The target is tRNA (cytidine(34)-2'-O)-methyltransferase from Pseudomonadota.

Target sequence: MFHIVLVEPEIPPNTGNVIRLSANTGCTLHLIEPLGFSMDDRHMRRAGLDYHEYADVRRHADWATFLKAESPDPQRLFAFTTRGSHSMFDNAFAAGDWLVFGSETRGLPEALRETFPAPQRLRLPMVEGQRSLNLSNAVAVTVYEAWRQIQFSRPVP

Starting binder sequence: GDEDDEDFDEADVQSFMDILMETGKGADIEELEELRQDFKKAKEKNKDNEALSNEFEALIIYLELRIQYARKQQ

Predicted complex (target, then binder):
């Protein structure tokens, strides 16, 4: 029950895994072009995806087109970046939140990242002994934490 | 029950969610570590199933990050 937004994704297996995650969790997936790969049926089937998994993926020519088409609540857009000022574990997620990730090699473009207010620029902690997460794992971890907060959180008496 | 129960994936996911609900009230690092080791074993048992193996890998990474966060809060 979240929106996943991949900005200019480059590596087909990562996007394929995110497509599968979105289908399995009921998240809506948005891709902001340019993509480093083709979304045609032949490429998608070679990646092991069924048509129903990728048929509902939304593609947008650029960020401005995405904003116009989807009209996301600007207070519920979260950018995930190594330069974020808050750990994502400290953030309170809600259903319908927009979880925005950059490309594998360059992350979010600086101009785009700076448009997010500081409290909405979130950092994934690094796994001890690792330098970074690949994109699909970063998305999955974020979705699992956000889902835990809304699906399994209980009121404190 | 059998070691290769076809419902293995769903049962393990529900057990994971139950532990996450409990740790959401307070961190229990030992429970998270035990679950992480269980998912590592499950990933190895399912290494020929790429989709399932990838799902367990993401859960293992999530648990590691949750444990790191819990340790920082002590």
């Amino acid at each position: 029950m979240f929106h996943i937004v991949l900005v200019e994704p480059e590596i087909p297996p990562n996007t394929g895994n995110v497509i599968r995650l979105s289908a399995n969790t009921g998240c809506t997936l948005h891709l902001i072009e340019p993509l480093g790969f083709s979304m045609d049926d032949r490429h998608m089937r070679r990646a092991g995806l069924d048509y129903h998994e990728y048929a509902d993926v939304r593609r947008h020519a650029d960020w401005a087109t995405f904003l116009k088409a989807e009209s996301p609540d600007p207070q519920r857009l979260f950018a995930f970046t190594t330069r974020g000022s808050h750990s994502m574990f400290d953030n309170a997620f809600a259903a319908g939140d927009w979880l925005v990730f950059g490309s594998e090699t360059r992350g979010l473009p600086e101009a785009l990242r700076e448009t997010f207010p500081a409290p909405q620029r979130l950092r994934l902690p690094m796994v001890e002994g690792q330098r970074s997460l690949n994109l699909s794992n970063a998305v999955a971890v974020t979705v699992y934490e956000a889902w835990r907060q809304i699906q399994f959180s209980r009121p404190v008496p | 029950g059998d070691e290769d129960d076809e419902d293995f994936d769903e049962a393990d996911v529900q057990s994971f969610m139950d532990i996450l609900m409990e740790t959401g009230k307070g961190a229990d690092i030992e429970e998270l570590e035990e679950l992480r080791q269980d998912f590592k074993k499950a990933k190895e048992k399912n290494k020929d199933n790429e989709a399932l193996s990838n799902e367990f890998e993401a859960l293992i990474i999530y648990l590691e990050l949750r444990i790191q966060y819990a340790r920082k809060q002590q």

All structures here are computed models, so every effect on binding is a prediction rather than a measurement.

## L59M

Against the target, L59M makes for an essentially unchanged binder in the prediction. Methionine rests against target Tyr144 just as leucine does, suggesting that either hydrophobic side chain can serve. The starting design remains the template, the best so far.

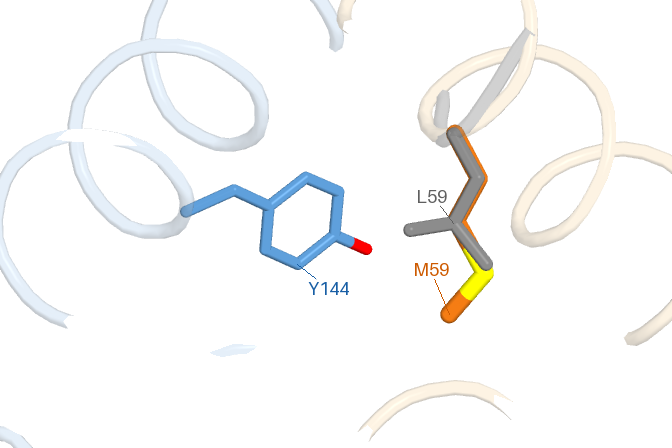
L59M beside target Tyr144, with the old side chain gray, the new one orange and target residues blue. In every panel, a dashed line is a polar contact in that particular model; the text follows the consensus of the predictions, so the two can differ.

## M17I+E64I

Following M17I+E64I, the binder is predicted to bind more strongly. Binder Met17 contacts target Trp147 and Phe152, while Ile17 lies against Tyr144 and Trp147. Binder Glu64 only grazes target Val127, whereas Ile64 settles against it, a better match for a nonpolar surface. Binder Glu55 also gains a salt bridge to target Arg20. Either replacement could be responsible, and both enter the template.

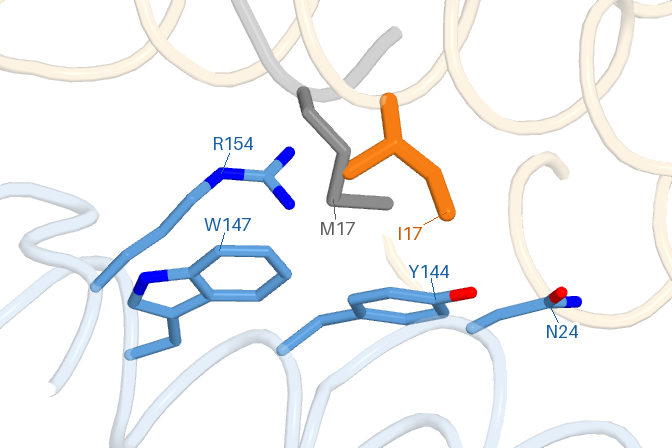
M17I near target Asn24, Tyr144, Trp147 and Arg154, with the old binder laid onto the new pose.

## A58Q+R66L

For this binder, A58Q+R66L greatly hinders predicted binding. In the template, Ala58 lightly touches target Asn137, Ala140 and Val141, and Arg66 lies against target Phe89 and Arg148 despite the latter's like charge. The variant cannot be placed reliably, so its contacts cannot assign blame. The template stays.

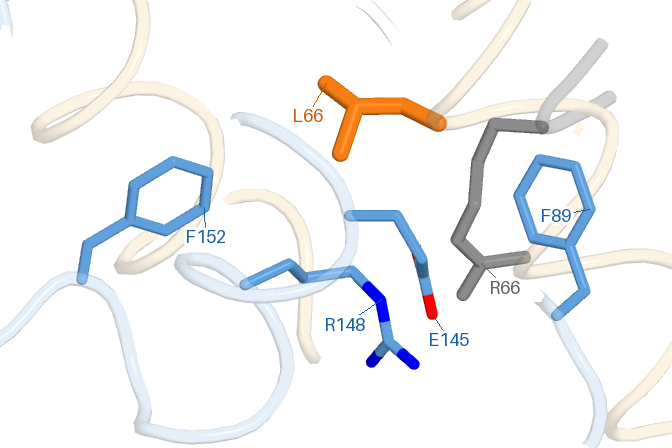
R66L near target Phe89, Glu145, Arg148 and Phe152, with the variant laid onto the earlier pose.

## A58Q

The A58Q variant, built from the template, is by far the weaker predicted binder and is dropped. This replacement alone is enough to leave the binding mode uncertain. Binder Ala58 faces the target helix carrying Asn137 and Ala140, where there is probably too little room for glutamine.

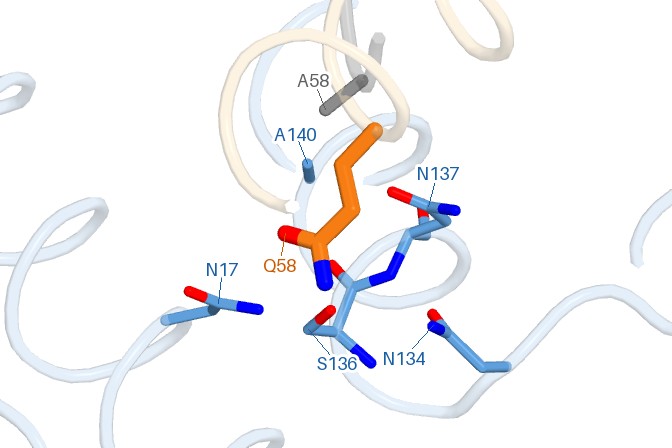
A58Q near target Asn17, Asn137 and Ala140, with the variant laid onto the earlier pose.

## E57H+Y62Q

The predicted verdict on E57H+Y62Q is a large loss. Binder Glu57 only brushes target Asn137, but Tyr62 contacts target Phe89, Val141, Tyr144 and Glu145, hydrogen bonding to the last. Losing that ring is the likelier cause, though the replacements are not separated and the variant has no dependable placement. Neither is kept.

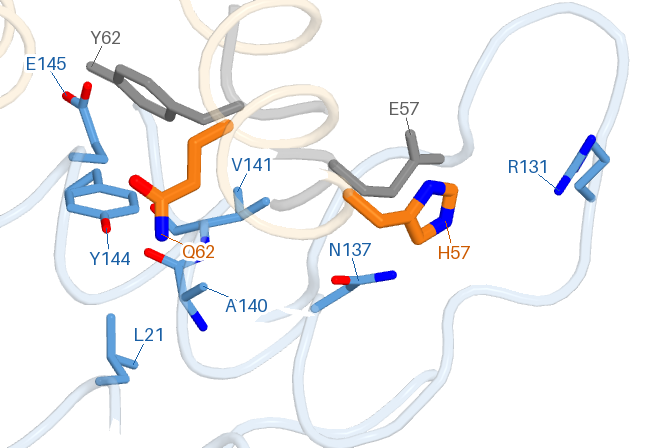
E57H+Y62Q near target Asn137, Val141, Tyr144 and Glu145, with the variant laid onto the earlier pose.

## V13I+Y69H

Against the target, V13I+Y69H makes for a better predicted binder. Binder residue 13 only skims target Asn24, before and after. His69 keeps the old tyrosine's contact with target Phe89 but gives up its contact and hydrogen bond with Asp90. That bond appears dispensable, but the contacts do not explain the gain. Both replacements join the template.

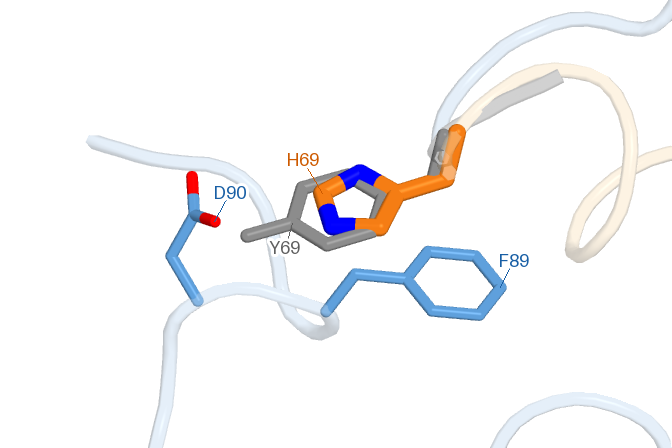
Y69H beside target Phe89 and Asp90.

## I17N+N54Q

Following I17N+N54Q, modelled binding is much weaker. Binder Asn17 still touches target Trp147 but loses isoleucine's contact with Tyr144, as does binder Met21. Binder Gln54 gains a hydrogen bond to target Asn137, which asparagine scarcely reaches. A polar amide against an aromatic patch plausibly costs more than that bond returns, although Gln54 may share the blame. The template stands.

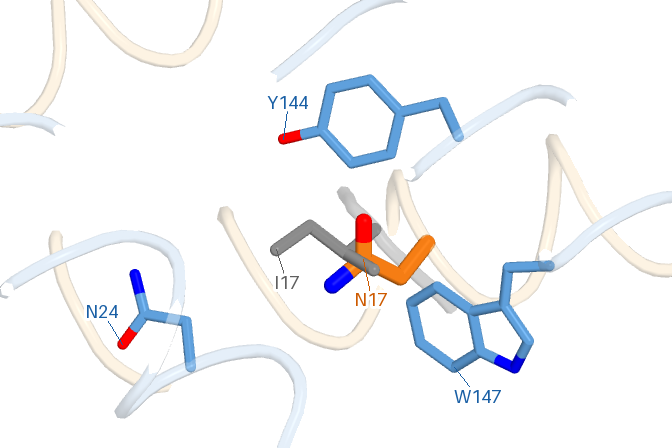
I17N near target Asn24, Tyr144 and Trp147.

## A51W+E55Y

For this binder, A51W+E55Y is predicted to hinder binding severely. Binder Trp51 meets target Arg20, as alanine already does. Tyr55 surrenders glutamate's salt bridge to target Arg20 and hydrogen bond to Asn24, and only grazes Tyr144. Binder Ile17 and Met21 also lose touch with that tyrosine. The missing charge pair, the added bulk or both could be at fault, and the variant is discarded.

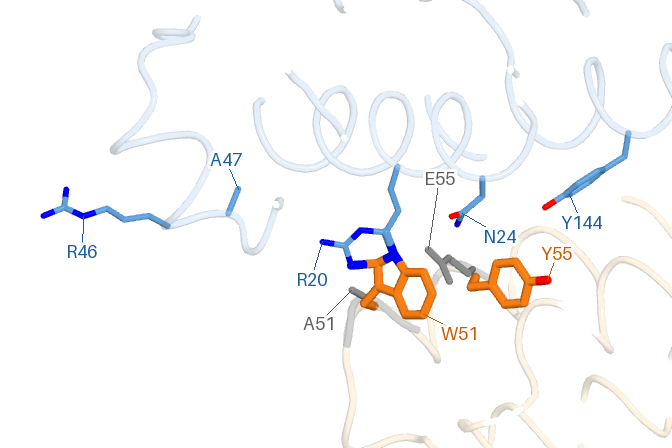
A51W+E55Y near target Arg20, Asn24, Ala47 and Tyr144.

## M21I

Built from the template, the M21I variant is the stronger binder in the model. Binder Met21 contacts target Tyr144, Trp147 and Arg148, while Ile21 sits against Trp147 and Phe152. Binder Leu20 now reaches target Phe152 too, and binder Asp18 forms a salt bridge with target Arg154. Contacts from binder Ile17 to target Tyr144 and binder Tyr62 to target Phe89 lapse. The compact, branched side chain seems to seat this helix better on the aromatic patch, and M21I enters the template.

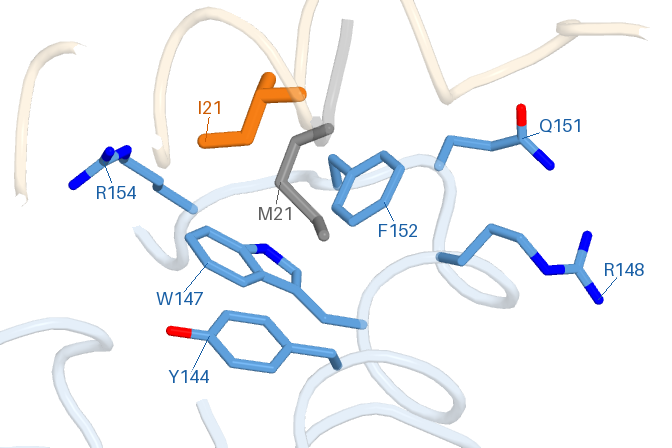
M21I among target Tyr144, Trp147, Arg148, Phe152 and Arg154.

## A58Q+I61A

A58Q+I61A comes out as a large predicted loss. Binder Gln58 presses against target Ala140, while Ala61 keeps only Asn137 from isoleucine's contacts with target Leu133, Asn137 and Val141. The binder shifts, breaking Gln14's hydrogen bond to the backbone of target Asn24. Trimming a neighbor does not rescue glutamine at 58, and probably sacrifices useful hydrophobic contact. The template is retained.

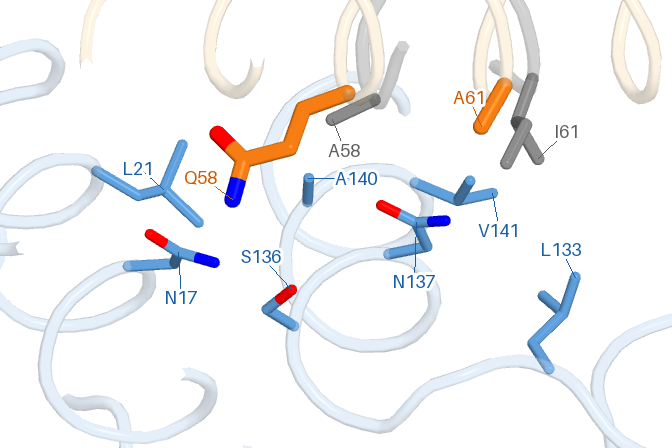
A58Q+I61A near target Leu133, Asn137, Ala140 and Val141.

## L59M+R66L

Against the target, L59M+R66L makes for a worse binder in the prediction. Binder Met59 still meets target Tyr144, and Leu66 keeps contact with target Arg148 while removing the like-charge pairing. However, binder Gln14 loses its backbone hydrogen bond and binder Leu20 leaves target Phe152. Since L59M was neutral on the starting design, R66L is the likelier cause, suggesting that relieving the repulsion is not enough. Neither is carried forward.

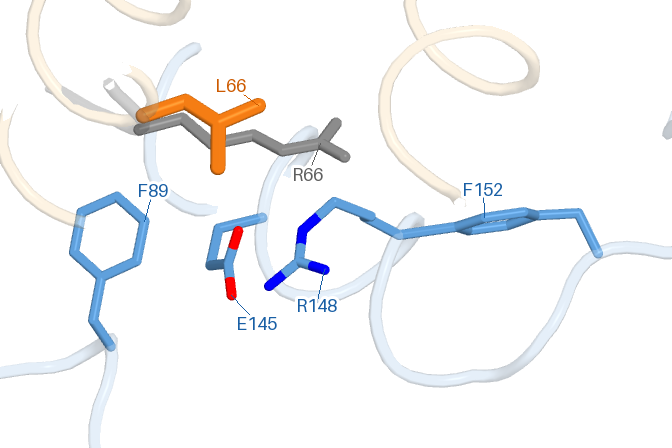
R66L near target Phe89, Glu145, Arg148 and Phe152.

## E55S+R66K

Following E55S+R66K, the binder is expected to bind far more weakly. Binder Ser55 loses glutamate's links to target Arg20 and Asn24. Lys66 stays near target Arg148 and adds contact with Phe89 and a salt bridge to Glu145, but the binder's Gln14 hydrogen bond and Asp18 salt bridge disappear. The new charge pair apparently cannot offset these losses. Suspicion again falls on removing Glu55, without isolating it, and the template holds.

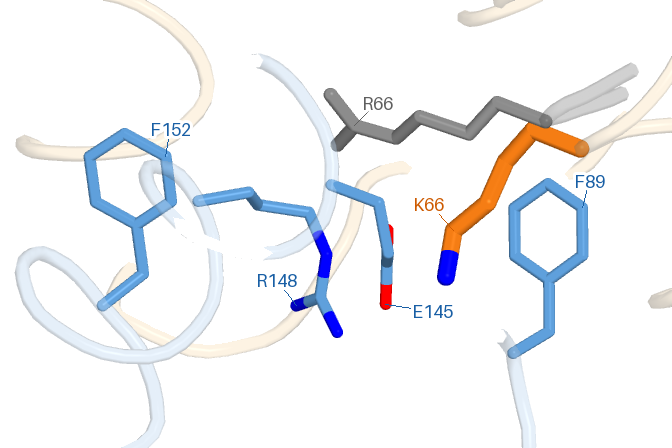
R66K near target Phe89, Glu145, Arg148 and Phe152.

## N49F+E57H

For this binder, N49F+E57H sharply hinders computed binding and is set aside. Binder Asn49 is a loop residue with no lasting target contact, and Glu57 merely brushes target Asn137. The variant's placement is uncertain, and those sparse contacts do not explain why. E57H may therefore have contributed to the earlier loss with Y62Q.

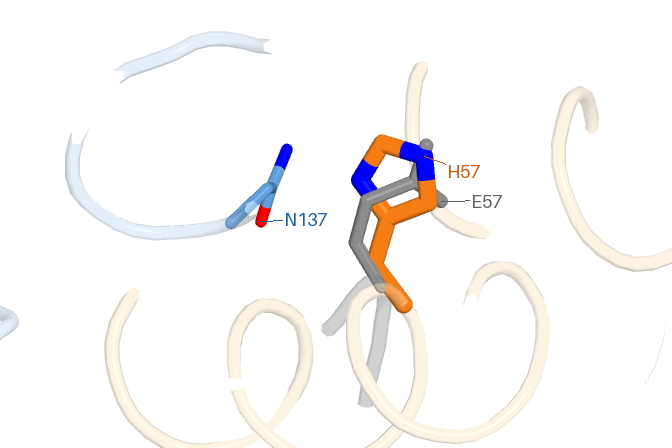
E57H beside target Asn137.

## G24V+A58Q

The G24V+A58Q variant is predicted to be much weaker than the template, which stays. Binder Gly24 sits at the fringe of target Phe152, but with no reliable model of the complex, valine's effect is unknown. The suspected crowding by binder Gln58 near target Ala140 could account for the whole loss.

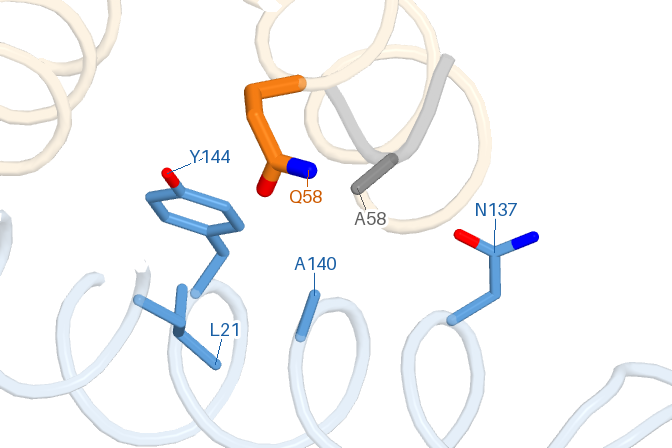
A58Q near target Leu21, Asn137, Ala140 and Tyr144, with the variant laid onto the earlier pose.

## L20Y+Q68F

For L20Y+Q68F, the computed verdict is a heavy loss. Binder Leu20 fits against target Tyr144 and Phe152, where tyrosine may be too bulky. Binder Gln68 hydrogen bonds to the backbone of target Met126 and Glu128, which a phenylalanine side chain cannot do. The variant finds no convincing binding mode, so both explanations remain tentative. The template is unchanged.

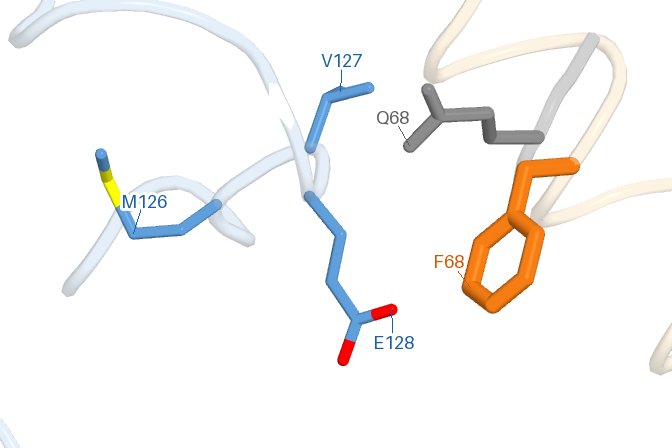
Q68F near target Met126, Val127 and Glu128.

## L20A+E55K

Against the target, L20A+E55K makes for a far worse predicted binder and is not kept. Binder Ala20 offers little surface to target Tyr144 and Phe152, and Lys55 puts a positive charge where glutamate pairs with target Arg20. Either could plausibly hurt, but the modelled complex is too uncertain to say which does.

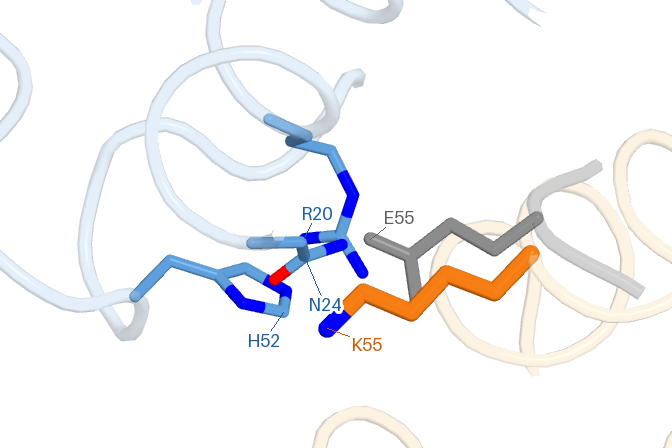
E55K near target Arg20, Asn24 and His52, with the variant laid onto the earlier pose.

## I17L+Y62Q

Following I17L+Y62Q, predicted binding falls steeply, and the variant cannot be positioned with confidence. Leucine preserves the hydrophobic character of binder Ile17, which contacts target Asn24 and Trp147. Glutamine removes the binder's Tyr62 ring from target Val141, Tyr144 and Glu145. That more drastic replacement is again the main suspect, though it is never tested alone. The template remains.

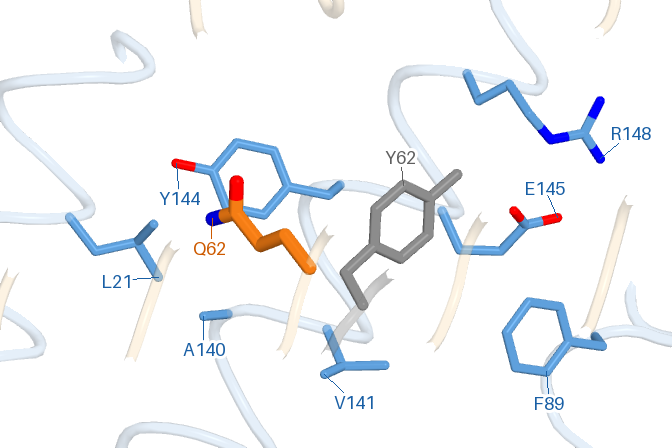
Y62Q near target Val141, Tyr144 and Glu145, with the variant laid onto the earlier pose.

## Q14L

For this binder, Q14L strongly hinders modelled binding. Leucine cannot make binder Gln14's hydrogen bond to the backbone of target Asn24, and hardly touches that residue. The binder shifts, Ile17 leaves target Asn24, and Asp18 loses its salt bridge to target Arg154. The hydrogen bond seems to hold this helix in register, and the template keeps Gln14.

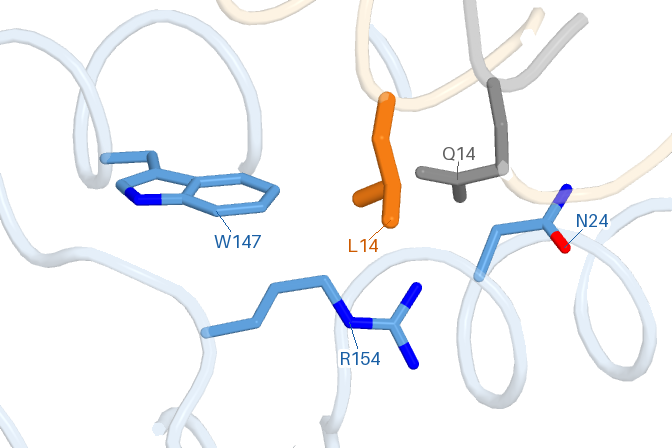
Q14L near target Asn24, Trp147 and Arg154.

## A51P

Built from the template, the A51P variant is predicted to be neither stronger nor weaker. Binder Pro51 keeps alanine's contact with target Arg20 and adds one with Ala47. Proline is probably tolerated because it is compact and sits near the start of its helix. The template keeps alanine.

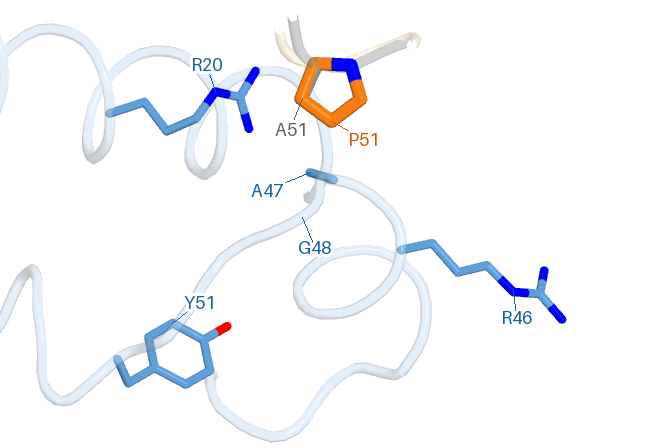
A51P near target Arg20, Arg46 and Ala47.

## What the predictions favor

The best design carries V13I+M17I+M21I+E64I+Y69H. It is predicted to bind far better than the start, with a confidently modelled interface.

Final binder sequence: GDEDDEDFDEADIQSFIDILIETGKGADIEELEELRQDFKKAKEKNKDNEALSNEFEALIIYLILRIQHARKQQ

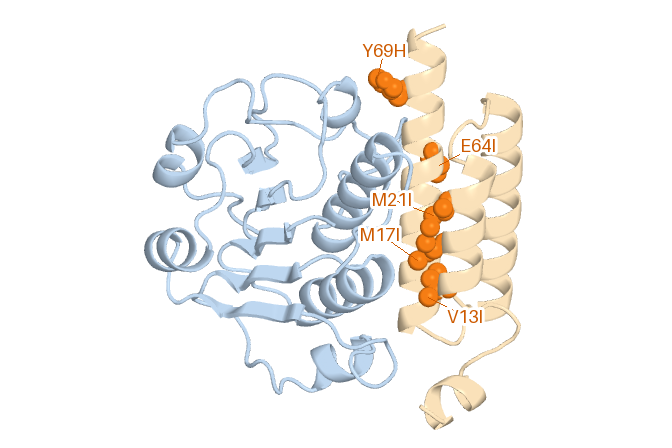
The final complex, with the target pale blue, the binder pale orange and side chains that differ from the start as orange spheres.

On the binder's second helix, the predictions favor medium-sized aliphatic side chains against target Tyr144, Trp147 and Phe152. Ile17, Leu20 and Ile21 fill this role, and Ile21 is the only gain shown in isolation. Beside them, binder Gln14 hydrogen bonds to the target backbone at Asn24 and binder Asp18 pairs with target Arg154.

On the fourth helix, they favor a small residue at 58 and hydrophobic cover from Leu59, Ile61, Tyr62 and Leu65 over target Phe89, Leu133, Val141 and Tyr144. Polar anchors accompany that cover: binder Glu55 with target Arg20 and Asn24, the Tyr62 hydroxyl with target Glu145, and Gln68 with the target backbone at Met126 and Glu128. Binder His69 supplies a ring against target Phe89. Methionine at 59 and proline at 51 are tolerated without predicted benefit.

The clearest things to avoid are glutamine at binder position 58 and leucine at 14, each damaging alone in the models. Replacing binder Leu20, Glu55, Glu57, Tyr62 or Arg66 also accompanies predicted losses each time, though always alongside another replacement. A new hydrogen bond or salt bridge is not enough on its own: the predictions favor designs that keep both helices seated with these anchors intact.